User: The target is the YbjN domain-containing protein from a Deltaproteobacteria bacterium.

Target sequence: MAKILDALTQHCATEGWRFDPVPDRPAIRLSFSGKHGRWVTYASERAPGGAPRQALVYSVSSVNVPEDRRAEVAEYLTRANYGMVVGNFEMDYSDGEVRYKTYLDVGDGELDTKALRPLFSENLRTFDRYFPGLMALLYGGVSAEAAVAKVESGGFEESSES

Starting binder: KKLSEEETLRLIYLLLELIGIAKNQENGIKSVFTEEEIKEIVEEVKEFLKEYGIDIESNEDIYIKYDNGKLSLKFNAGFSVEEIAKFFGLR

The predicted pose of the binder on its target:
């Protein structure tokens, strides 16, 4: 039986993504170029109690939140998170790092490798979707509430969809 | 030469991202990107600017350099994120 890390690695290879192992950790690192910017994604195996059973994916913002803006960004992330079924945003208050987490836990069962596609795709899609709202908040003079509303109404998507 | 709306938005967001990376650097925060990845971002921005008709090697309003692991960004006084968006037609 392949370890969860082996399955994560194989999934990324099947997608044709570039990735590197993280030295001395059960993790791989990817860089992505989305519609609205670039970021780094980590995919890792967790083994609580010594048995590998969790897969985690973190997409990490390239821009850390300045200390005096963290309360405002926390509001943005809280509003964005409300109602999310798969994953959530987090911010480290000590350095302003923002990331989006998806995960799965197989419990005592075996990994269904078909679950890896949404583990990654929901992560990447959601991070890319909300990134422009974060930038509008940080640099564009837009409130947290307005930034979330604009993301969720499709306001950062191409207007030429018709 | 005119960039498409999609190209203009991407250029703006990459510029804002470079500003954020430079601010992290000033605050002693290690970038999540490798040196190679930062160089790729800088080159993509330079290519968009060149396609738009701006050669930053000769432009006095914008300076972008990545050298010896250090990202340097200089804009003329009064060149803000809002003005960058206006400059590239987002407003």

Reply: All structures and outcomes discussed here come from a structural model, so they are plausible predictions that no experiment has verified.

User: The first variant of the binder is Glu5Asp+Asn24Ser. Glu5 hydrogen-bonds to target Ser159, and Asn24 to target Asn64 and the Ser62 backbone. What happens?

Reply: Predicted affinity is essentially unchanged, and the starting binder remains the current lead. Asp5 has no lasting contact and Ser24 only grazes target Asn64, which suggests that the original hydrogen bonds contribute little.

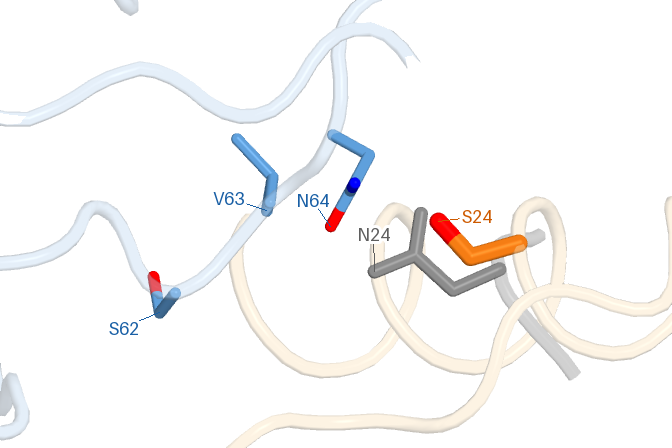
Asn24Ser beside target Ser62, Val63 and Asn64, with the old side chain in gray, the new one in orange and target residues in blue. Throughout, dashed lines are the polar contacts of just the one model drawn; the description keeps to bonds found in a majority of the models.

User: What about Glu6Asn+Glu17Gln+Asn24Gln? Glu6 lies against the like-charged target Glu158. Glu17 hydrogen-bonds to target Ser62 and the Arg38 backbone, and packs against both residues and Phe131.

Reply: The modelled interface deteriorates. Asn6 gains a hydrogen bond to target Glu158, while Gln24 bonds only to the Ser62 backbone. Gln17 keeps its hydrogen bonds but loses target Phe131 and the negative charge near Arg38. That may be the cost, though the edits cannot be separated.

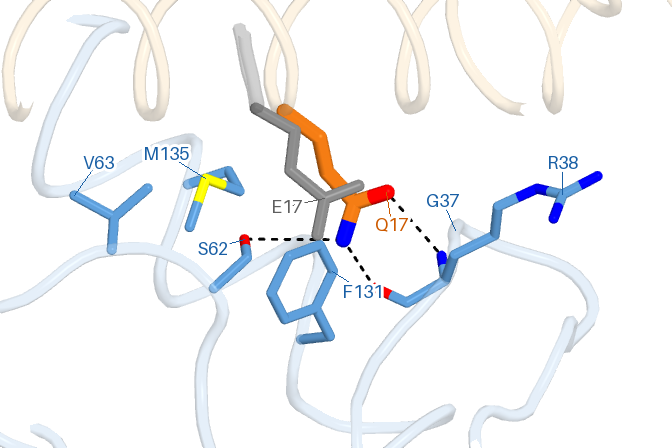
Glu17Gln with target Arg38, Ser62 and Phe131.

User: Next is Gly20Ile+Glu40Phe. Gly20 brushes target Val63 and Tyr139, and Glu40 forms a salt bridge with target Arg38.

Reply: Predicted affinity decreases. Ile20 reaches target Ser62, Val63, Phe131 and Met135, but binder Asn24 loses its hold on target Asn64, and Phe40 can only rest against Arg38. Crowding at position 20 or the missing salt bridge could outweigh the added packing.

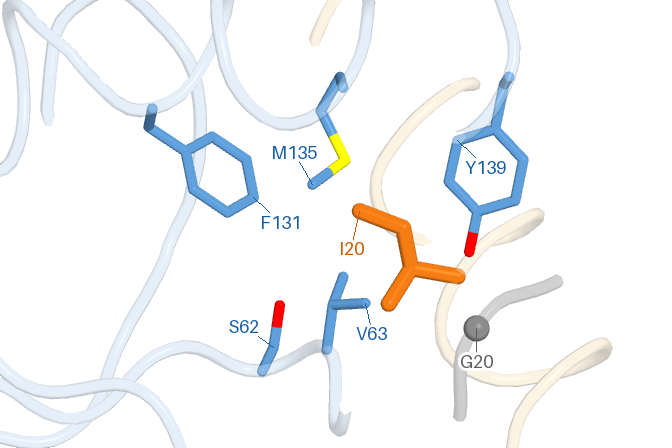
Gly20Ile among target Ser62, Val63, Phe131, Met135 and Tyr139.

User: And Tyr13Leu? The tyrosine, in the binder's first helix, sits against target His36, Pro132 and Met135.

Reply: The modelled interface improves, making this the current lead. Leu13 keeps the same partners, while binder Leu9 now meets target Phe156 and binder Val32 meets target Ser62. A smaller hydrophobic side chain probably lets the helix settle more snugly on this largely nonpolar patch.

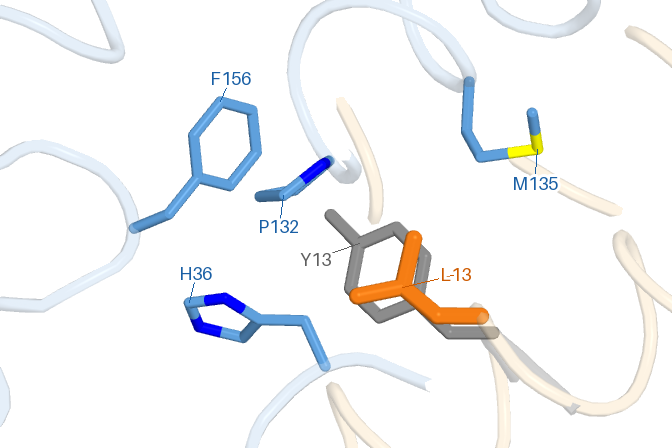
Tyr13Leu with target His36, Pro132, Met135 and Phe156.

User: How does Leu9Lys+Arg10Tyr+Asn27Lys fare? Leu9 touches target His36 and Phe156. Arg10 hydrogen-bonds to target Ser33 and the Gly34 backbone, close to the positive Arg38. Asn27 has no regular partner.

Reply: Predicted affinity decreases relative to the current lead. Tyr10 keeps the bond to target Ser33 and lies along Lys35, His36 and Gly37, but neither new lysine finds a stable contact. Lost packing at position 9 or the added positive charge might contribute, but no edit is isolated.

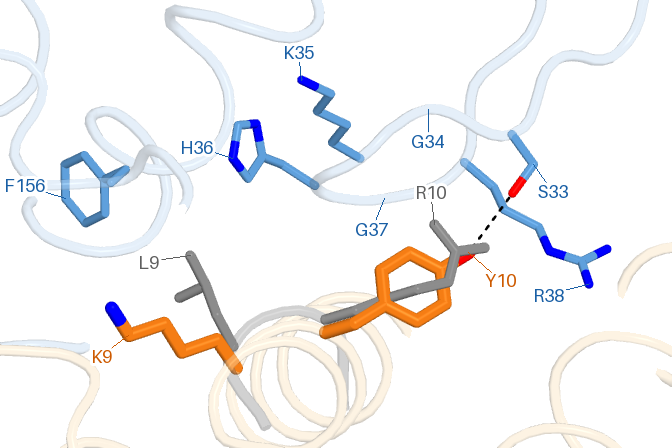
Arg10Tyr and Leu9Lys with target Ser33 through Arg38 and Phe156.

User: Consider Glu6Lys+Leu14Tyr+Asn24Ala. In the current lead, Glu6 touches target Lys35, Leu14 rests on target Gly37, and Asn24 bonds to target Ser62 and Asn64.

Reply: The modelled interface deteriorates sharply. None of the new side chains keeps hold of the target. Since serine was tolerated at position 24, suspicion falls more on the other edits: tyrosine may be too bulky against target Gly37, and lysine may be repelled by target Lys35.

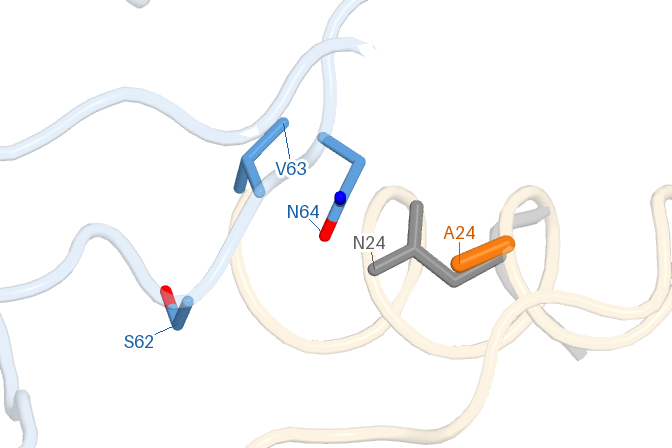
Asn24Ala beside target Ser62, Val63 and Asn64.

User: What does Ala85Val+Gly89Ile do in the third helix? Ala85 just reaches target Tyr139 and Gly140, and Gly89 has no consistent contact.

Reply: Predicted affinity increases, and both edits join Leu13 in the current lead. Val85 packs against target Tyr139 and Gly140, and Ile89 against Phe156. Binder Ile19 also gains target Tyr139, while binder Glu82 and Leu90 gain target Gly140. Together, the larger hydrophobic side chains appear to fill space that the small ones left empty.

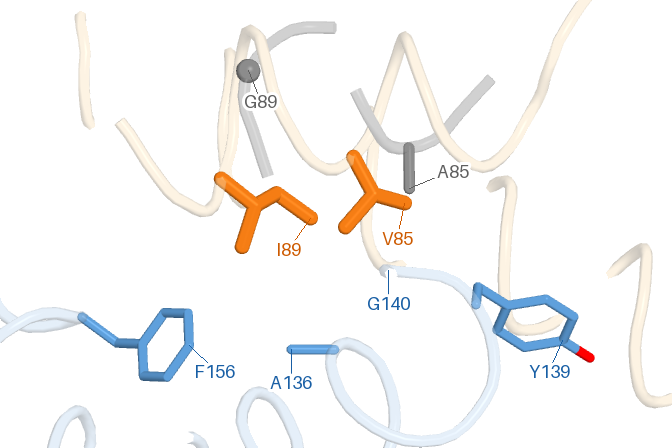
Ala85Val and Gly89Ile with target Ala136, Tyr139, Gly140 and Phe156.

User: Now Leu9Lys+Glu36Lys+Ile41Thr. Leu9 contacts target His36 and Phe156, Glu36 has no settled partner, and Ile41 leans on target Arg38.

Reply: There is a large decrease in predicted affinity. Lys9 only skims target Glu158, Thr41 scarcely reaches Arg38, and Lys36 stays unengaged. Binder Glu17 gains a salt bridge to target Arg38, but binder Leu13 loses target Pro132 and Met135. The first helix seems to shift off its hydrophobic seat, though the responsible edit is unclear.

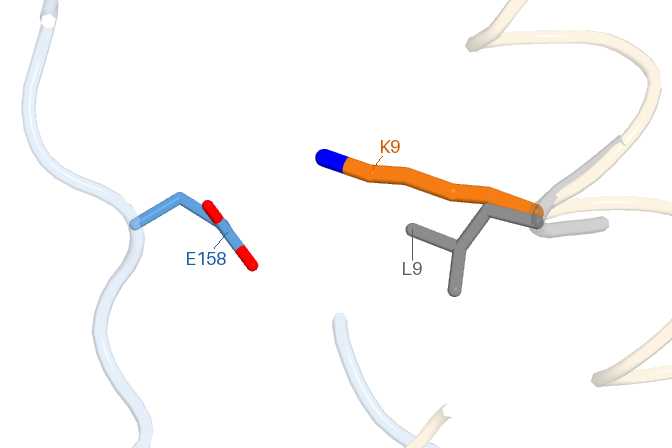
Leu9Lys near target Glu158, with the old binder laid onto the new pose.

User: What about Ile41Thr alone, at that same contact with target Arg38?

Reply: The modelled interface holds steady, and the current lead is kept. Thr41 makes only glancing contact with the arginine, so this packing looks dispensable. The previous decrease therefore probably involved one or both lysines.

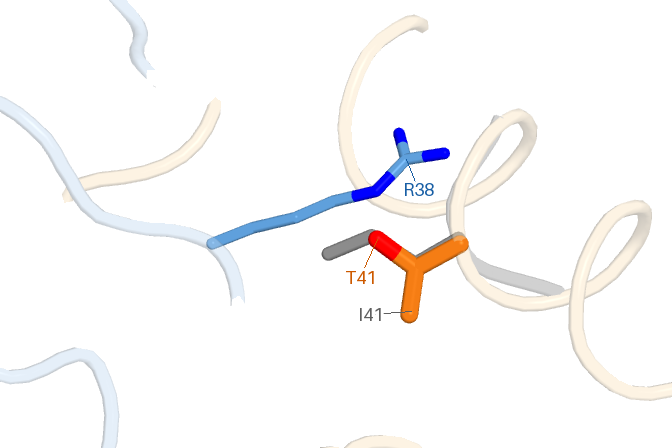
Ile41Thr next to target Arg38.

User: And Lys23Gln, where the lysine has no persistent contact with the target?

Reply: Predicted affinity stays about level, so the edit is not carried forward. Gln23 hydrogen-bonds to target Tyr139, while binder Asn24 gives up bonds to target Asn64 and the Ser62 backbone. These changes may cancel, or may each matter little.

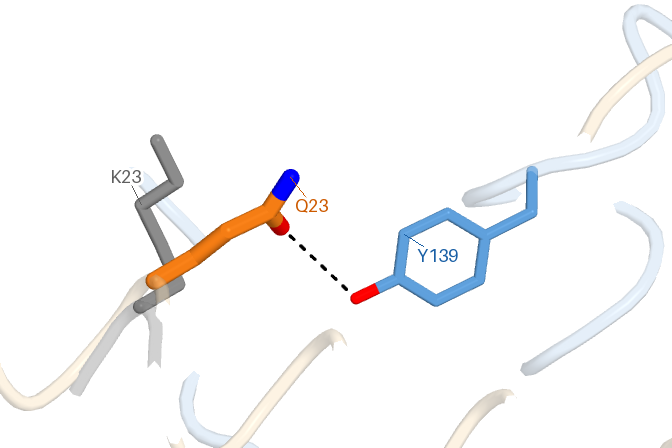
Lys23Gln next to target Tyr139.

User: Next comes Glu17Phe+Glu40Asp+Ile41Val. All three original residues meet target Arg38, through a hydrogen bond to its backbone, a salt bridge and packing, respectively. Glu17 also engages target Ser62 and Phe131.

Reply: The modelled interface deteriorates greatly. Phe17 lies against target Arg38 and Ser62, but its ring cannot form the hydrogen bonds. The shorter Asp40 loses the salt bridge, while Val41 still packs. The polar losses around target Arg38 are the likely cause, in unknown proportions.

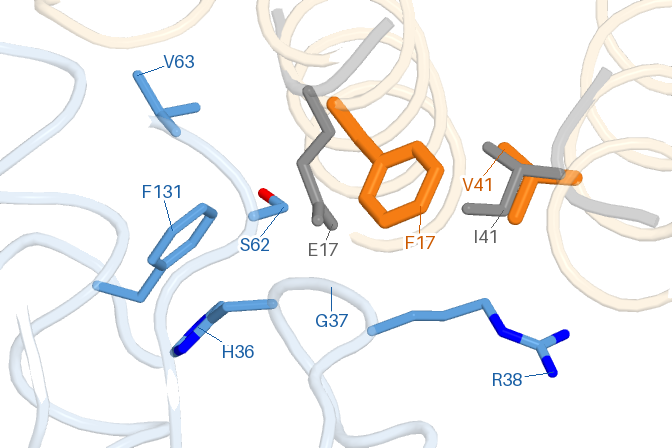
Glu17Phe and Ile41Val with target Arg38, Ser62 and Phe131.

User: What if the only edit is Glu17Asn, replacing the glutamate that sits among target Arg38, Ser62 and Phe131?

Reply: Predicted affinity decreases. Asn17 preserves the hydrogen bonds to target Ser62 and the Arg38 backbone, but no longer packs against Arg38 or Phe131. As the glutamine variant hinted, hydrogen bonding alone seems insufficient, and glutamate's reach and charge probably matter too.

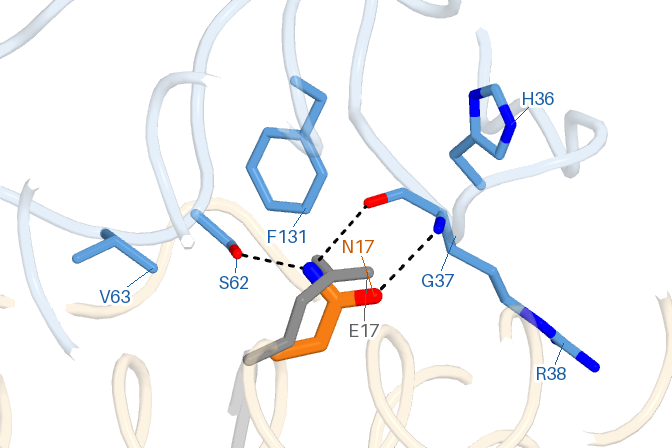
Glu17Asn with target Arg38, Ser62 and Phe131.

User: How about Leu13Glu? The leucine nestles against target His36, Pro132 and Met135.

Reply: The modelled interface deteriorates severely. Glu13 retains only target His36, and binder Leu9, Leu14 and Glu82 lose contacts too. Burying a carboxylate against proline and methionine means shedding water with no compensating charge, which likely unsettles the surrounding interface.

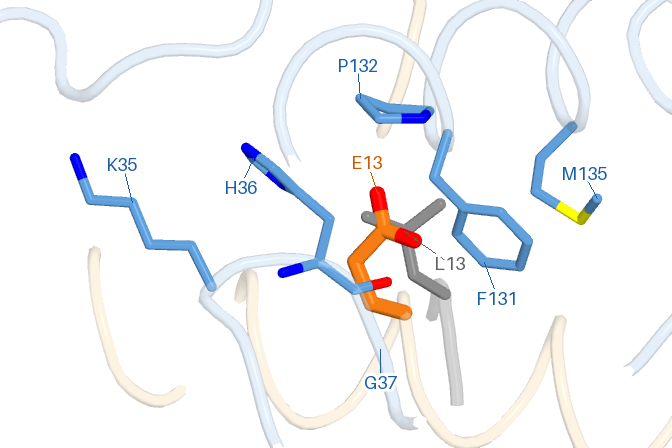
Leu13Glu with target His36, Pro132 and Met135.

User: And Leu16Val, one helical turn along, where leucine touches target Met135 and Tyr139?

Reply: Predicted affinity decreases here. Val16 touches the same residues, so the contacts offer no clear explanation. Valine is shorter and less favorable in helices, and either property could play a part.

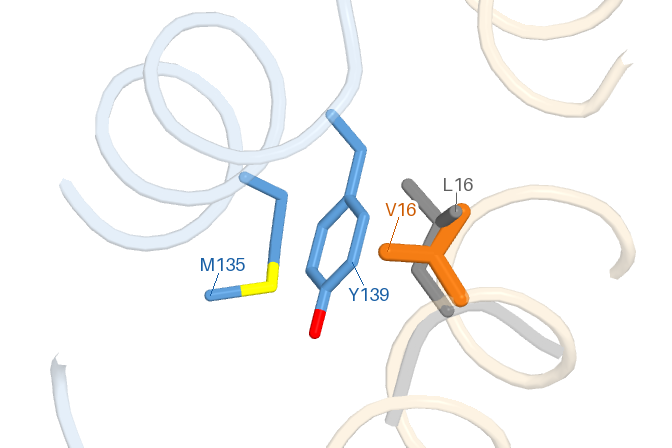
Leu16Val against target Met135 and Tyr139.

User: Take Glu6Ser+Leu9Lys+Arg10Tyr. Glu6 is near the like-charged target Glu158, and Leu9 touches target His36 and Phe156. Arg10 bonds to target Ser33 and Gly34, close to Arg38.

Reply: The modelled interface improves, and this variant becomes the current lead. Ser6 rests against target Glu158, Lys9 grazes Phe156 and Glu157, and Tyr10 bonds to Ser33 while covering His36 and Gly37. Binder Leu90 gains target Phe156 and a backbone hydrogen bond to Lys150, although binder Glu44 loses its salt bridge to target Arg38.

Relief of charge repulsion at positions 6 and 10 may help. However, Leu9Lys+Arg10Tyr lost ground alongside Asn27Lys, before the third helix was edited, so the benefit seems to depend on context.

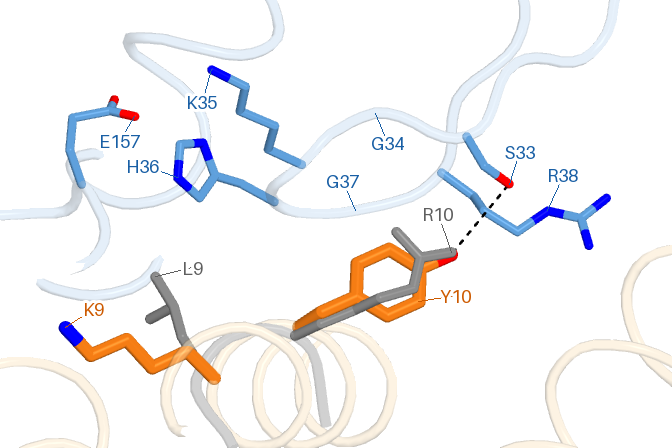
Arg10Tyr and Leu9Lys with target Ser33 through Arg38 and Glu157.

User: What happens with Ile41Thr+Val81Pro? Ile41 contacts target Arg38, and Val81, in the third helix, contacts target Tyr139.

Reply: Predicted affinity decreases. Pro81 still meets target Tyr139 and Thr41 hardly reaches Arg38. Binder Tyr10 loses target His36 and Gly37, and binder Leu13 loses target Pro132. Ile41Thr was neutral on an earlier lead, so proline is the likelier cause, perhaps because its rigid backbone alters how the helices sit.

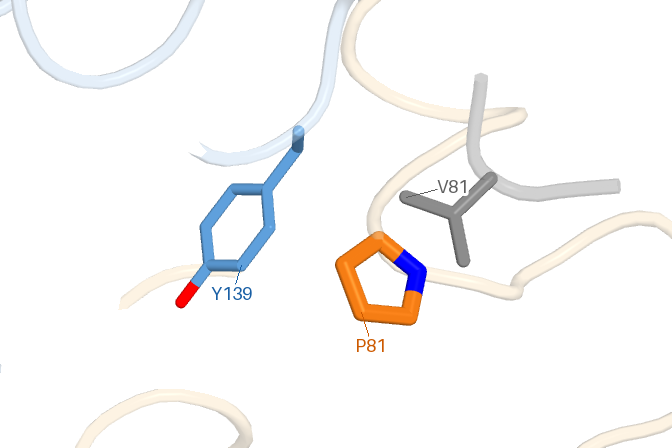
Val81Pro against target Tyr139.

User: Which design is best overall?

Reply: The one carrying Glu6Ser+Leu9Lys+Arg10Tyr+Tyr13Leu+Ala85Val+Gly89Ile. Its modelled interface is greatly improved over the start and is predicted with confidence.

Final binder: KKLSESETKYLILLLLELIGIAKNQENGIKSVFTEEEIKEIVEEVKEFLKEYGIDIESNEDIYIKYDNGKLSLKFNAGFSVEEIVKFFILR

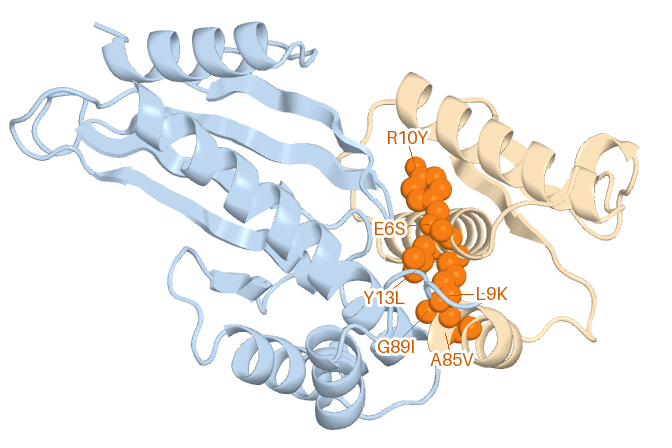
The final complex, with the target in pale blue, the binder in pale orange and side chains that differ from the start as orange spheres.

User: So what does this target want from a binder?

Reply: The predictions favor hydrophobic side chains of well-matched size across target Pro132, Met135, Tyr139 and Phe156. In the binder, that means leucine at 13 and 16, with Val85 and Ile89 together extending the contact through the third helix. Binder Val32 and Phe33, never edited, pack around target Val40 and Ser62.

Around target Arg38 and Ser62, they favor glutamate at binder position 17 and, less certainly, at 40. Binder Ser6, Lys9 and Tyr10 are supported only as a set. Positions 5, 23, 24 and 41 tolerate some smaller polar replacements.

The clearest things to avoid are a negative charge at binder position 13 and shorter side chains at 16 or 17. Bulk at 14 or 20 and proline at 81 are also suspect, though they appear only in combined edits.